Interviewer: The target is an MPN domain-containing protein from Lachnospiraceae: MAKKQLQSVVELEQNRISIIRTIAVREKSYWNKAKCFCCPEDAAEFAKPLFESADKEYLVVCCLDGKSQPVSMEVVAVGMVNQCLVGMREVFKNAILSNAVSIIVFHNHPSGDSHPSSSDLEISKKLRQAGILIGIEVLDHIVLGDDEFHSIANILNWDSWKENNVII

The starting minibinder is: GDDDDDDDEFRESFKLRALDLALEFLDAKDPDEVKKAFKRMKKLFKKIDPEGIKVVKKVEESYFNGKPDIKALAGFLRALIKR

In silico complex, binder last:
């Protein structure tokens, strides 16, 4: 209704990845209910369009339901994502208010090189620990570049993508 | 805030306060910081569930008796967040 229309207008003017937030209202024409994310590649392909026009680093949190299906996306930080303390509360705020079962965190490197920095790894370790304490699993932190990505869960050898999230 | 106690804003503020508590426990570097986090937790329970303070004190005791019960602490924080 009116809130959905107003939300779209404001977010388009802000030059952000706000179109995704707008379409995450409900039935979400963007989301595929029949599929869950089975592997880091699924998540990276899902997120790729969000960053196509990005000229800065964005940190985006994708909230998932009990079937590992995306139900919302939110831009949590713009610019330097190496400030763990600033982003941690904002990462989990929406997840808690949305009753997310799990989350995936995405960010891009405008350079096109998706290699995680040491700061990216430290943020990821803290995100994982916070998720355990709060009860909202952080499945992965995916760094997107130009037609490439890195899964920090794979780099840090988390068990997020092993057997528990997929039955085909 | 000024209107923590009224309605939907109170419940959402309460969940966010529970999140802040979780992050305080995660970031605590010494026993005094942990003590402050437990003090805040008891203050929050006083508003929402005064009977729950007894359980918080038991978790606090186990934490400081040399064998912190991280699972019990996580269980508390998760229960607060889901309210």
């Amino acid at each position: 209704m009116a809130k959905k229309q107003l939300q779209s207008v404001v977010e388009l003017e802000q030059n952000r990845i706000s179109i995704i937030r707008t379409i995450a209202v409900r039935e979400k024409s963007y989301w595929n209910k029949a599929k869950c994310f089975c592997c880091p590649e699924d998540a990276a392909e899902f997120a790729k369009p969000l960053f196509e026009s990005a000229d800065k680093e964005y940190l985006v949190v994708c909230c998932l339901d009990g079937k590992s299906q995306p139900v919302s996306m939110e831009v949590v930080a713009v610019g330097m994502v190496n400030q763990c303390l600033v982003g941690m509360r904002e990462v989990f705020k929406n997840a808690i208010l949305s009753n997310a079962v799990s989350i995936i965190v995405f960010h891009n490197h405008p350079s096109g090189d998706s290699h995680p920095s040491s700061s990216d790894l430290e943020i990821s370790k803290k995100l994982r620990q916070a998720g355990i304490l709060i009860g909202i699993e952080v499945l992965d932190h995916i760094v997107l570049g130009d037609d490439e990505f890195h899964s920090i869960a794979n780099i840090l050898n988390w068990d997020s993508w092993k057997e528990n999230n997929v039955i085909i | 805030g000024d209107d923590d106690d009224d309605d939907d804003e109170f419940r959402e503020s309460f969940k966010l306060r529970a999140l802040d508590l979780a992050l305080e426990f995660l970031d605590a570097k010494d026993p005094d910081e942990v003590k402050k986090a437990f003090k805040r937790m008891k203050k929050l329970f006083k508003k929402i569930d005064p009977e729950g303070i007894k359980v918080v004190k038991k978790v606090e005791e186990s934490y400081f008796n040399g064998k912190p019960d991280i699972k019990a602490l996580a269980g508390f924080l998760r229960a607060l967040i889901k309210r």

Designer: All structures and outcomes here are computed predictions, untested by experiment.

Interviewer: Binder L23 rests against target M88 and R89. Is L23F a gain, a loss or neutral for binding?

Designer: A predicted loss. The variant has no reliable bound pose; a rigid ring may fit poorly here.

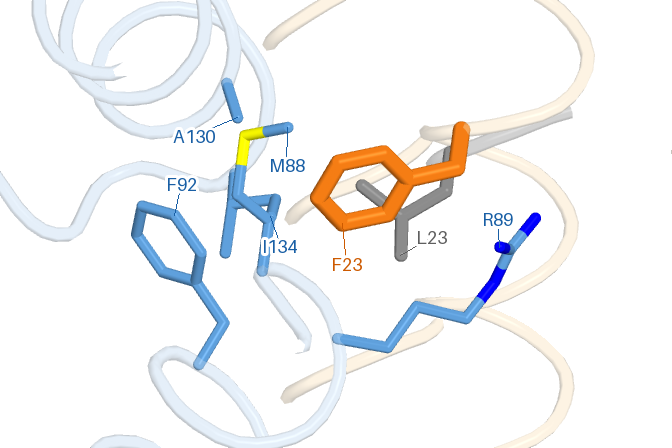
L23F near target M88, R89 and F92, with the old side chain gray, the new one orange and target residues blue. The close-ups each come from a single predicted structure, whose polar contacts are dashed; a bond that most other predictions lack is treated as absent in the text.

Interviewer: Binder A22 touches target L133. Is A22W a stronger binder than the running best?

Designer: No, it is predicted to be far weaker. Its placement is uncertain, but tryptophan probably overfills a space suited to alanine's methyl group.

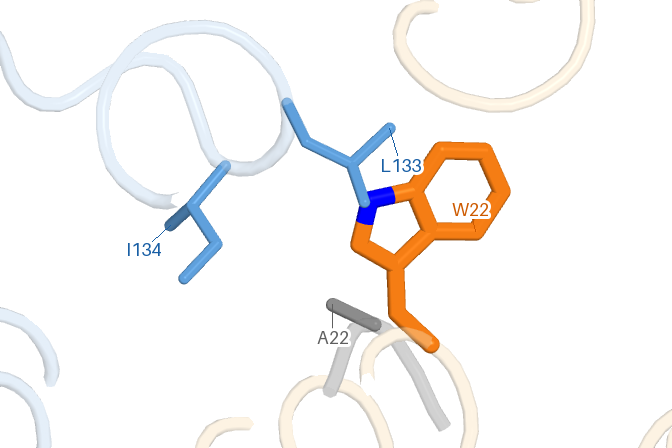
A22W laid onto the earlier pose, near target L133 and I134.

Interviewer: Binder F25 only grazes target L133. F25M: keep or toss?

Designer: Toss; predicted binding worsens sharply. No dependable pose emerges, and so slight a contact doesn't explain the loss. The ring may support the binder's own fold.

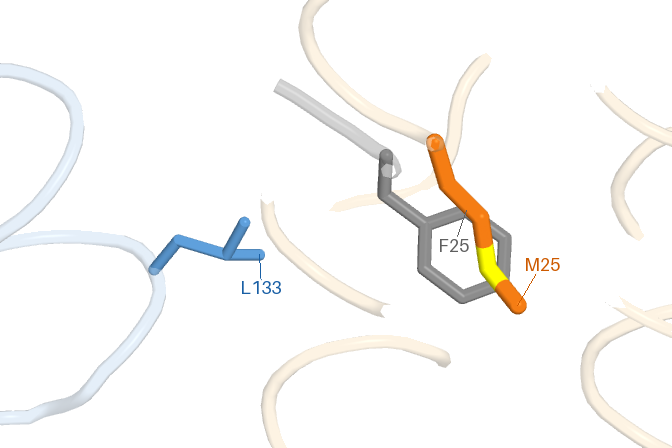
F25M laid onto the earlier pose, beside target L133.

Interviewer: Binder L16 lies against target K93 and L97. Where does L16Y land relative to the running best?

Designer: Far below it in predicted binding, with no clear docking. Tyrosine may be too bulky there.

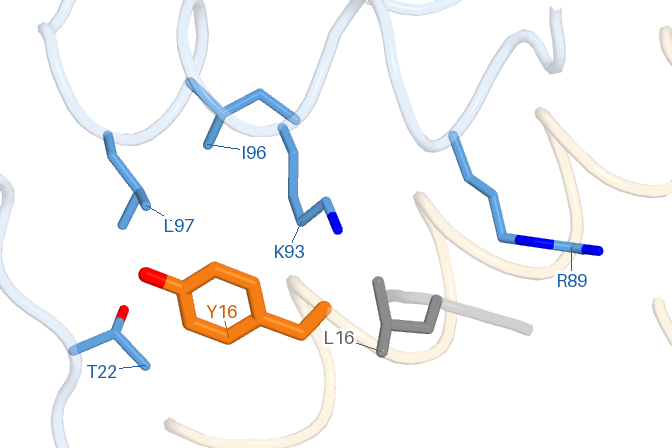
L16Y near target R89, K93, I96 and L97.

Interviewer: Binder L77 contacts target L133. Would L77N be preferred for engaging the target?

Designer: No, the running best is expected to bind better. The new contacts are uncertain, but polar asparagine is probably a poor partner for the target's leucine.

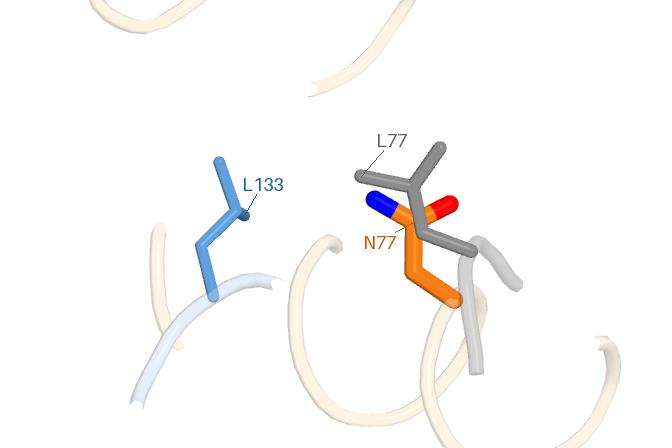
L77N beside target L133.

Interviewer: Binder L23 meets target M88 and R89, and binder A74 meets target L133. After L23M+A74Y, does the binder attach better?

Designer: No, it is predicted to attach much less well, without a settled pose. Tyrosine may crowd target L133, though either edit could be responsible.

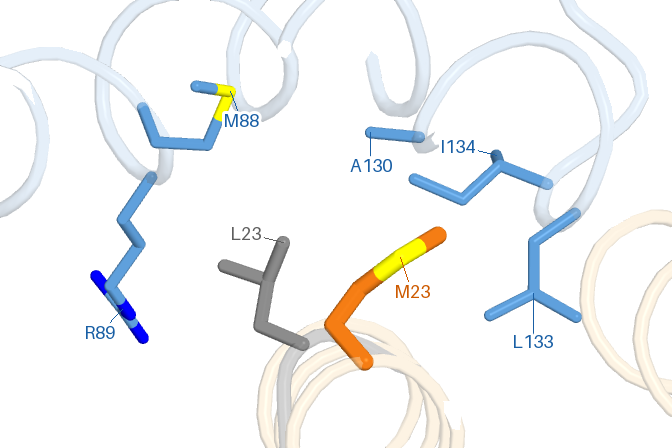
L23M laid onto the earlier pose, near target M88, R89 and L133.

Interviewer: L23N+D27F replaces that same leucine and binder D27, which forms a salt bridge with target K126. Gain, loss or neutral?

Designer: A large predicted loss, with no trustworthy pose. Giving up both a hydrophobic contact and a charge pair probably hurts, but the effects can't be separated.

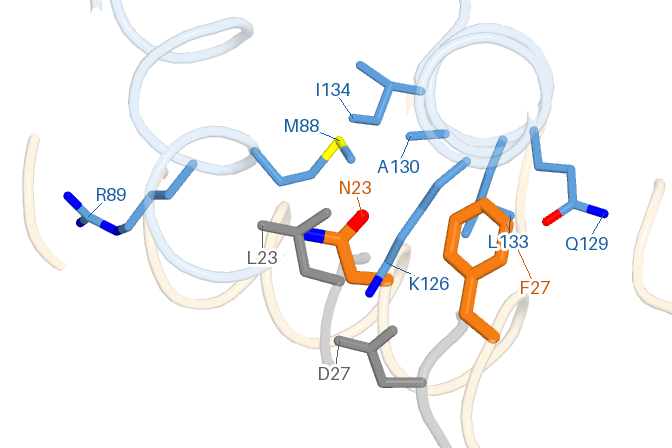
L23N+D27F laid onto the earlier pose, near target M88, R89 and K126.

Interviewer: L16W replaces the binder leucine beside target K93 and L97. Is this variant stronger?

Designer: No, far weaker as modelled, and its position is unclear. Together with L16Y, this suggests that large aromatics don't fit here.

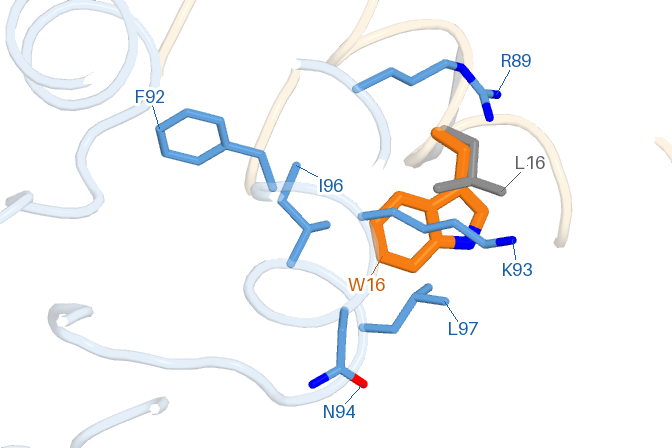
L16W laid onto the earlier pose, near target K93, I96 and L97.

Interviewer: Binder L19 nestles among target R89, F92, K93, I96 and I134. L19W: keep or toss?

Designer: Toss; computed binding worsens greatly, leaving no convincing pose. Leucine is already closely surrounded, so tryptophan probably forces the surfaces apart.

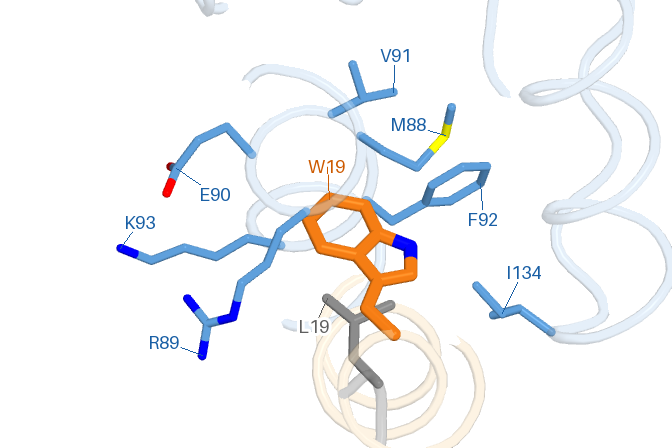
L19W laid onto the earlier pose, near target R89, F92, K93 and I134.

Interviewer: Binder R78 hydrogen-bonds to the backbone of target I132 and leans on target I134 and G135. Where does R78Q land?

Designer: Above the running best in predicted binding, so it is carried forward. Glutamine keeps those contacts and adds a hydrogen bond to the backbone of target L133. Its shorter side chain may place the amide at a better distance from this stretch of backbone.

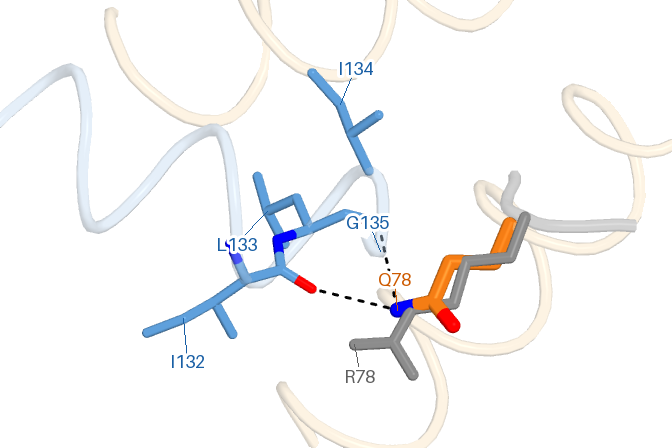
R78Q with target I132, L133, I134 and G135.

Interviewer: Binder K15 lies along target I96, while binder L73 just brushes target L133. Would K15H+L73A be preferred?

Designer: No, the running best is predicted to bind far better. The variant can't be placed reliably. Histidine lacks lysine's flexible reach, and alanine may loosen the binder's core; either could matter.

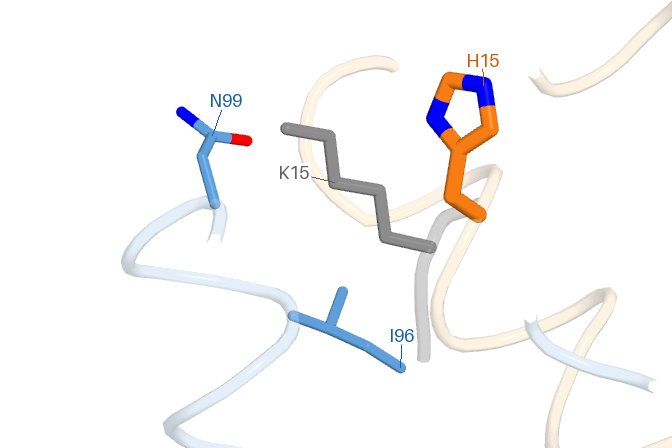
K15H laid onto the earlier pose, near target I96 and N99.

Interviewer: Binder A74 touches target L133, and binder Q78 hydrogen-bonds to the target backbone at I132 and L133. Does A74L+Q78L attach better?

Designer: No, much less well in the prediction, and the pose is doubtful. Leucine's side chain cannot make those hydrogen bonds, and extra bulk at binder position 74 may also contribute.

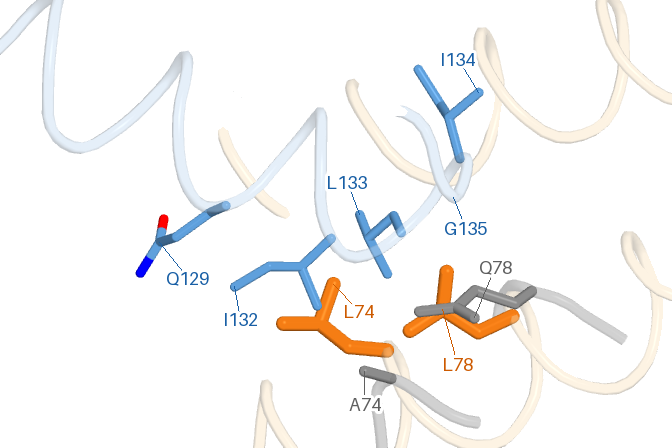
A74L+Q78L near target I132, L133, I134 and G135.

Interviewer: Binder L26 sits against target Q129 and A130. How would you label L26V: gain, loss or neutral?

Designer: A predicted gain, and it joins R78Q in the running best. Valine retains both contacts and also touches target K126. Its compact shape may sit more snugly against the target helix.

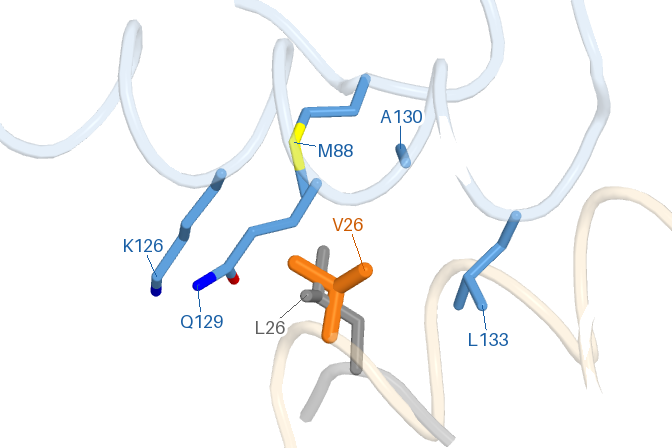
L26V with target K126, Q129 and A130.

Interviewer: Binder A74 and L77 both contact target L133. Is A74D+L77F stronger than the running best?

Designer: No, it is expected to be far weaker, with no well-defined pose. Aspartate may bury a charge against the target's leucine, or phenylalanine may crowd it.

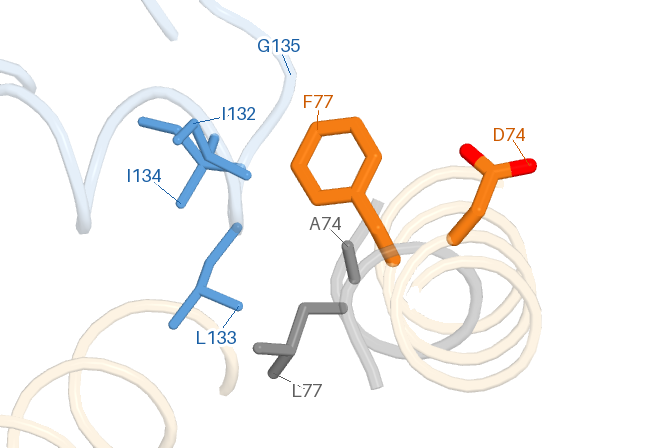
A74D+L77F laid onto the earlier pose, near target I132, L133 and I134.

Interviewer: F25I changes the binder phenylalanine that skims target L133. Keep or toss?

Designer: Toss; modelled binding falls steeply, and the docking is unresolved. As with methionine, being hydrophobic seems insufficient, which again suggests a structural role for the ring.

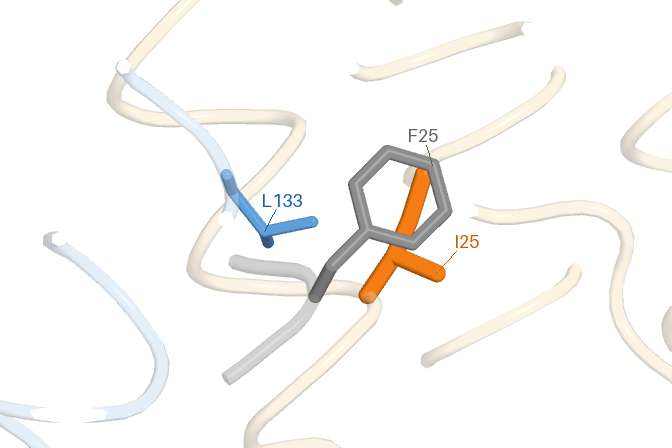
F25I laid onto the earlier pose, beside target L133.

Interviewer: Binder D20 forms a salt bridge with target R89, and binder L77 touches target L133. Where does D20G+L77Q land?

Designer: Far below the running best in predicted binding, without a credible pose. Glycine removes the charge and may weaken the helix, while glutamine makes a hydrophobic contact polar. Neither can be blamed alone.

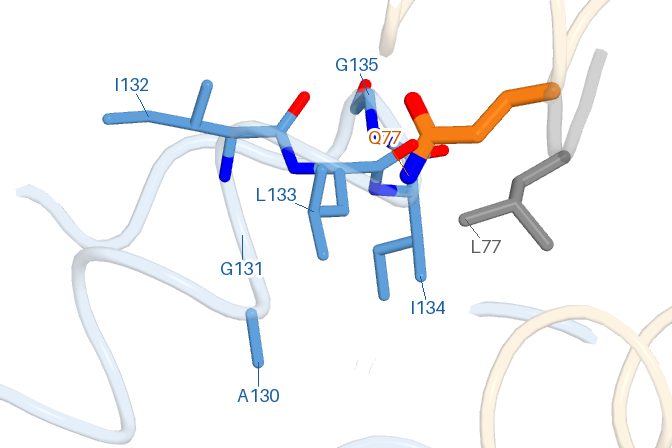
L77Q laid onto the earlier pose, near target I132, L133 and I134.

Interviewer: Binder L23 contacts target M88 and R89, while binder I70 scarcely reaches target L133. Would L23I+I70T be preferred?

Designer: Yes, it is predicted to bind better, and both edits carry forward. Isoleucine keeps the same partners, and threonine still only grazes target L133. Elsewhere, binder K15 gains a hydrogen bond to target N99, and binder L16 loses contact with target K93. The binder may settle slightly differently, but neither edit can take sole credit.

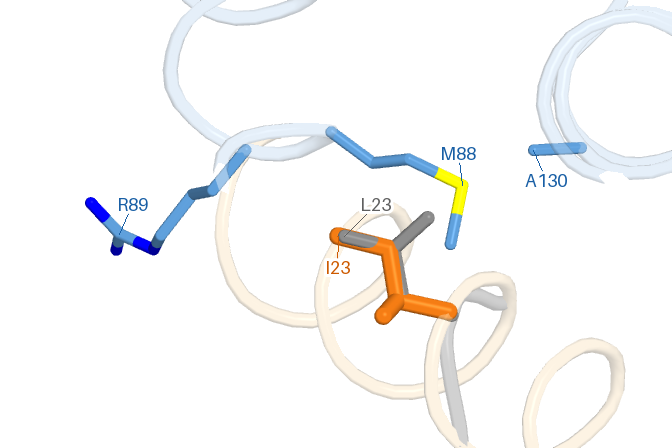
L23I with target M88, R89 and A130.

Interviewer: Which design is best overall?

Designer: The one carrying L23I+L26V+I70T+R78Q, predicted to bind far better than the start, with a confidently modelled interface: GDDDDDDDEFRESFKLRALDLAIEFVDAKDPDEVKKAFKRMKKLFKKIDPEGIKVVKKVEESYFNGKPDTKALAGFLQALIKR

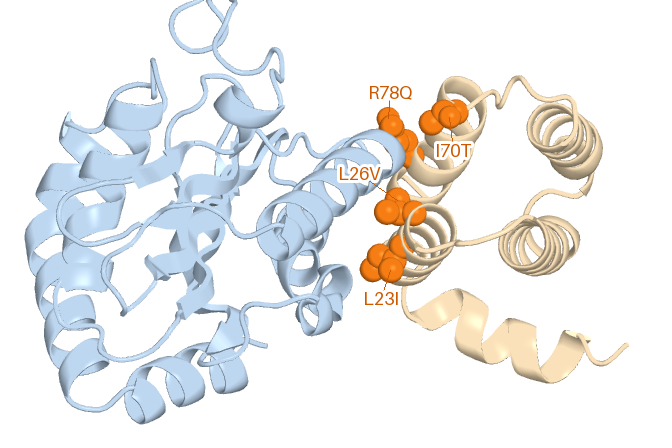
The whole final complex, with the target pale blue, the binder pale orange and the side chains changed by L23I+L26V+I70T+R78Q as orange spheres.

Interviewer: What does this target want from a binder?

Designer: The predictions favor two helices presenting small or medium hydrophobic side chains. On one, binder L19 fits against target R89, F92 and I96, with binder L16 and I23 also meeting target R89, and compact binder V26 against target K126, Q129 and A130. On the other, binder I81 covers target I96 and I134. Both helices surround target L133, using binder A22, L73, A74 and L77.

Around that core, the favored design has matched polar partners. Binder Q78 offers an amide to the target backbone, binder D20 and D27 pair with target R89 and K126, and binder K15 reaches target N99. The salt bridges and lysine change only in combined edits, so their individual worth is less certain.

The predictions favor keeping binder F25, despite its minimal contact. They argue against large aromatics at binder positions 16, 19, 22 and 23, against a polar side chain at 77 and, more tentatively, against bulk or charge at 74.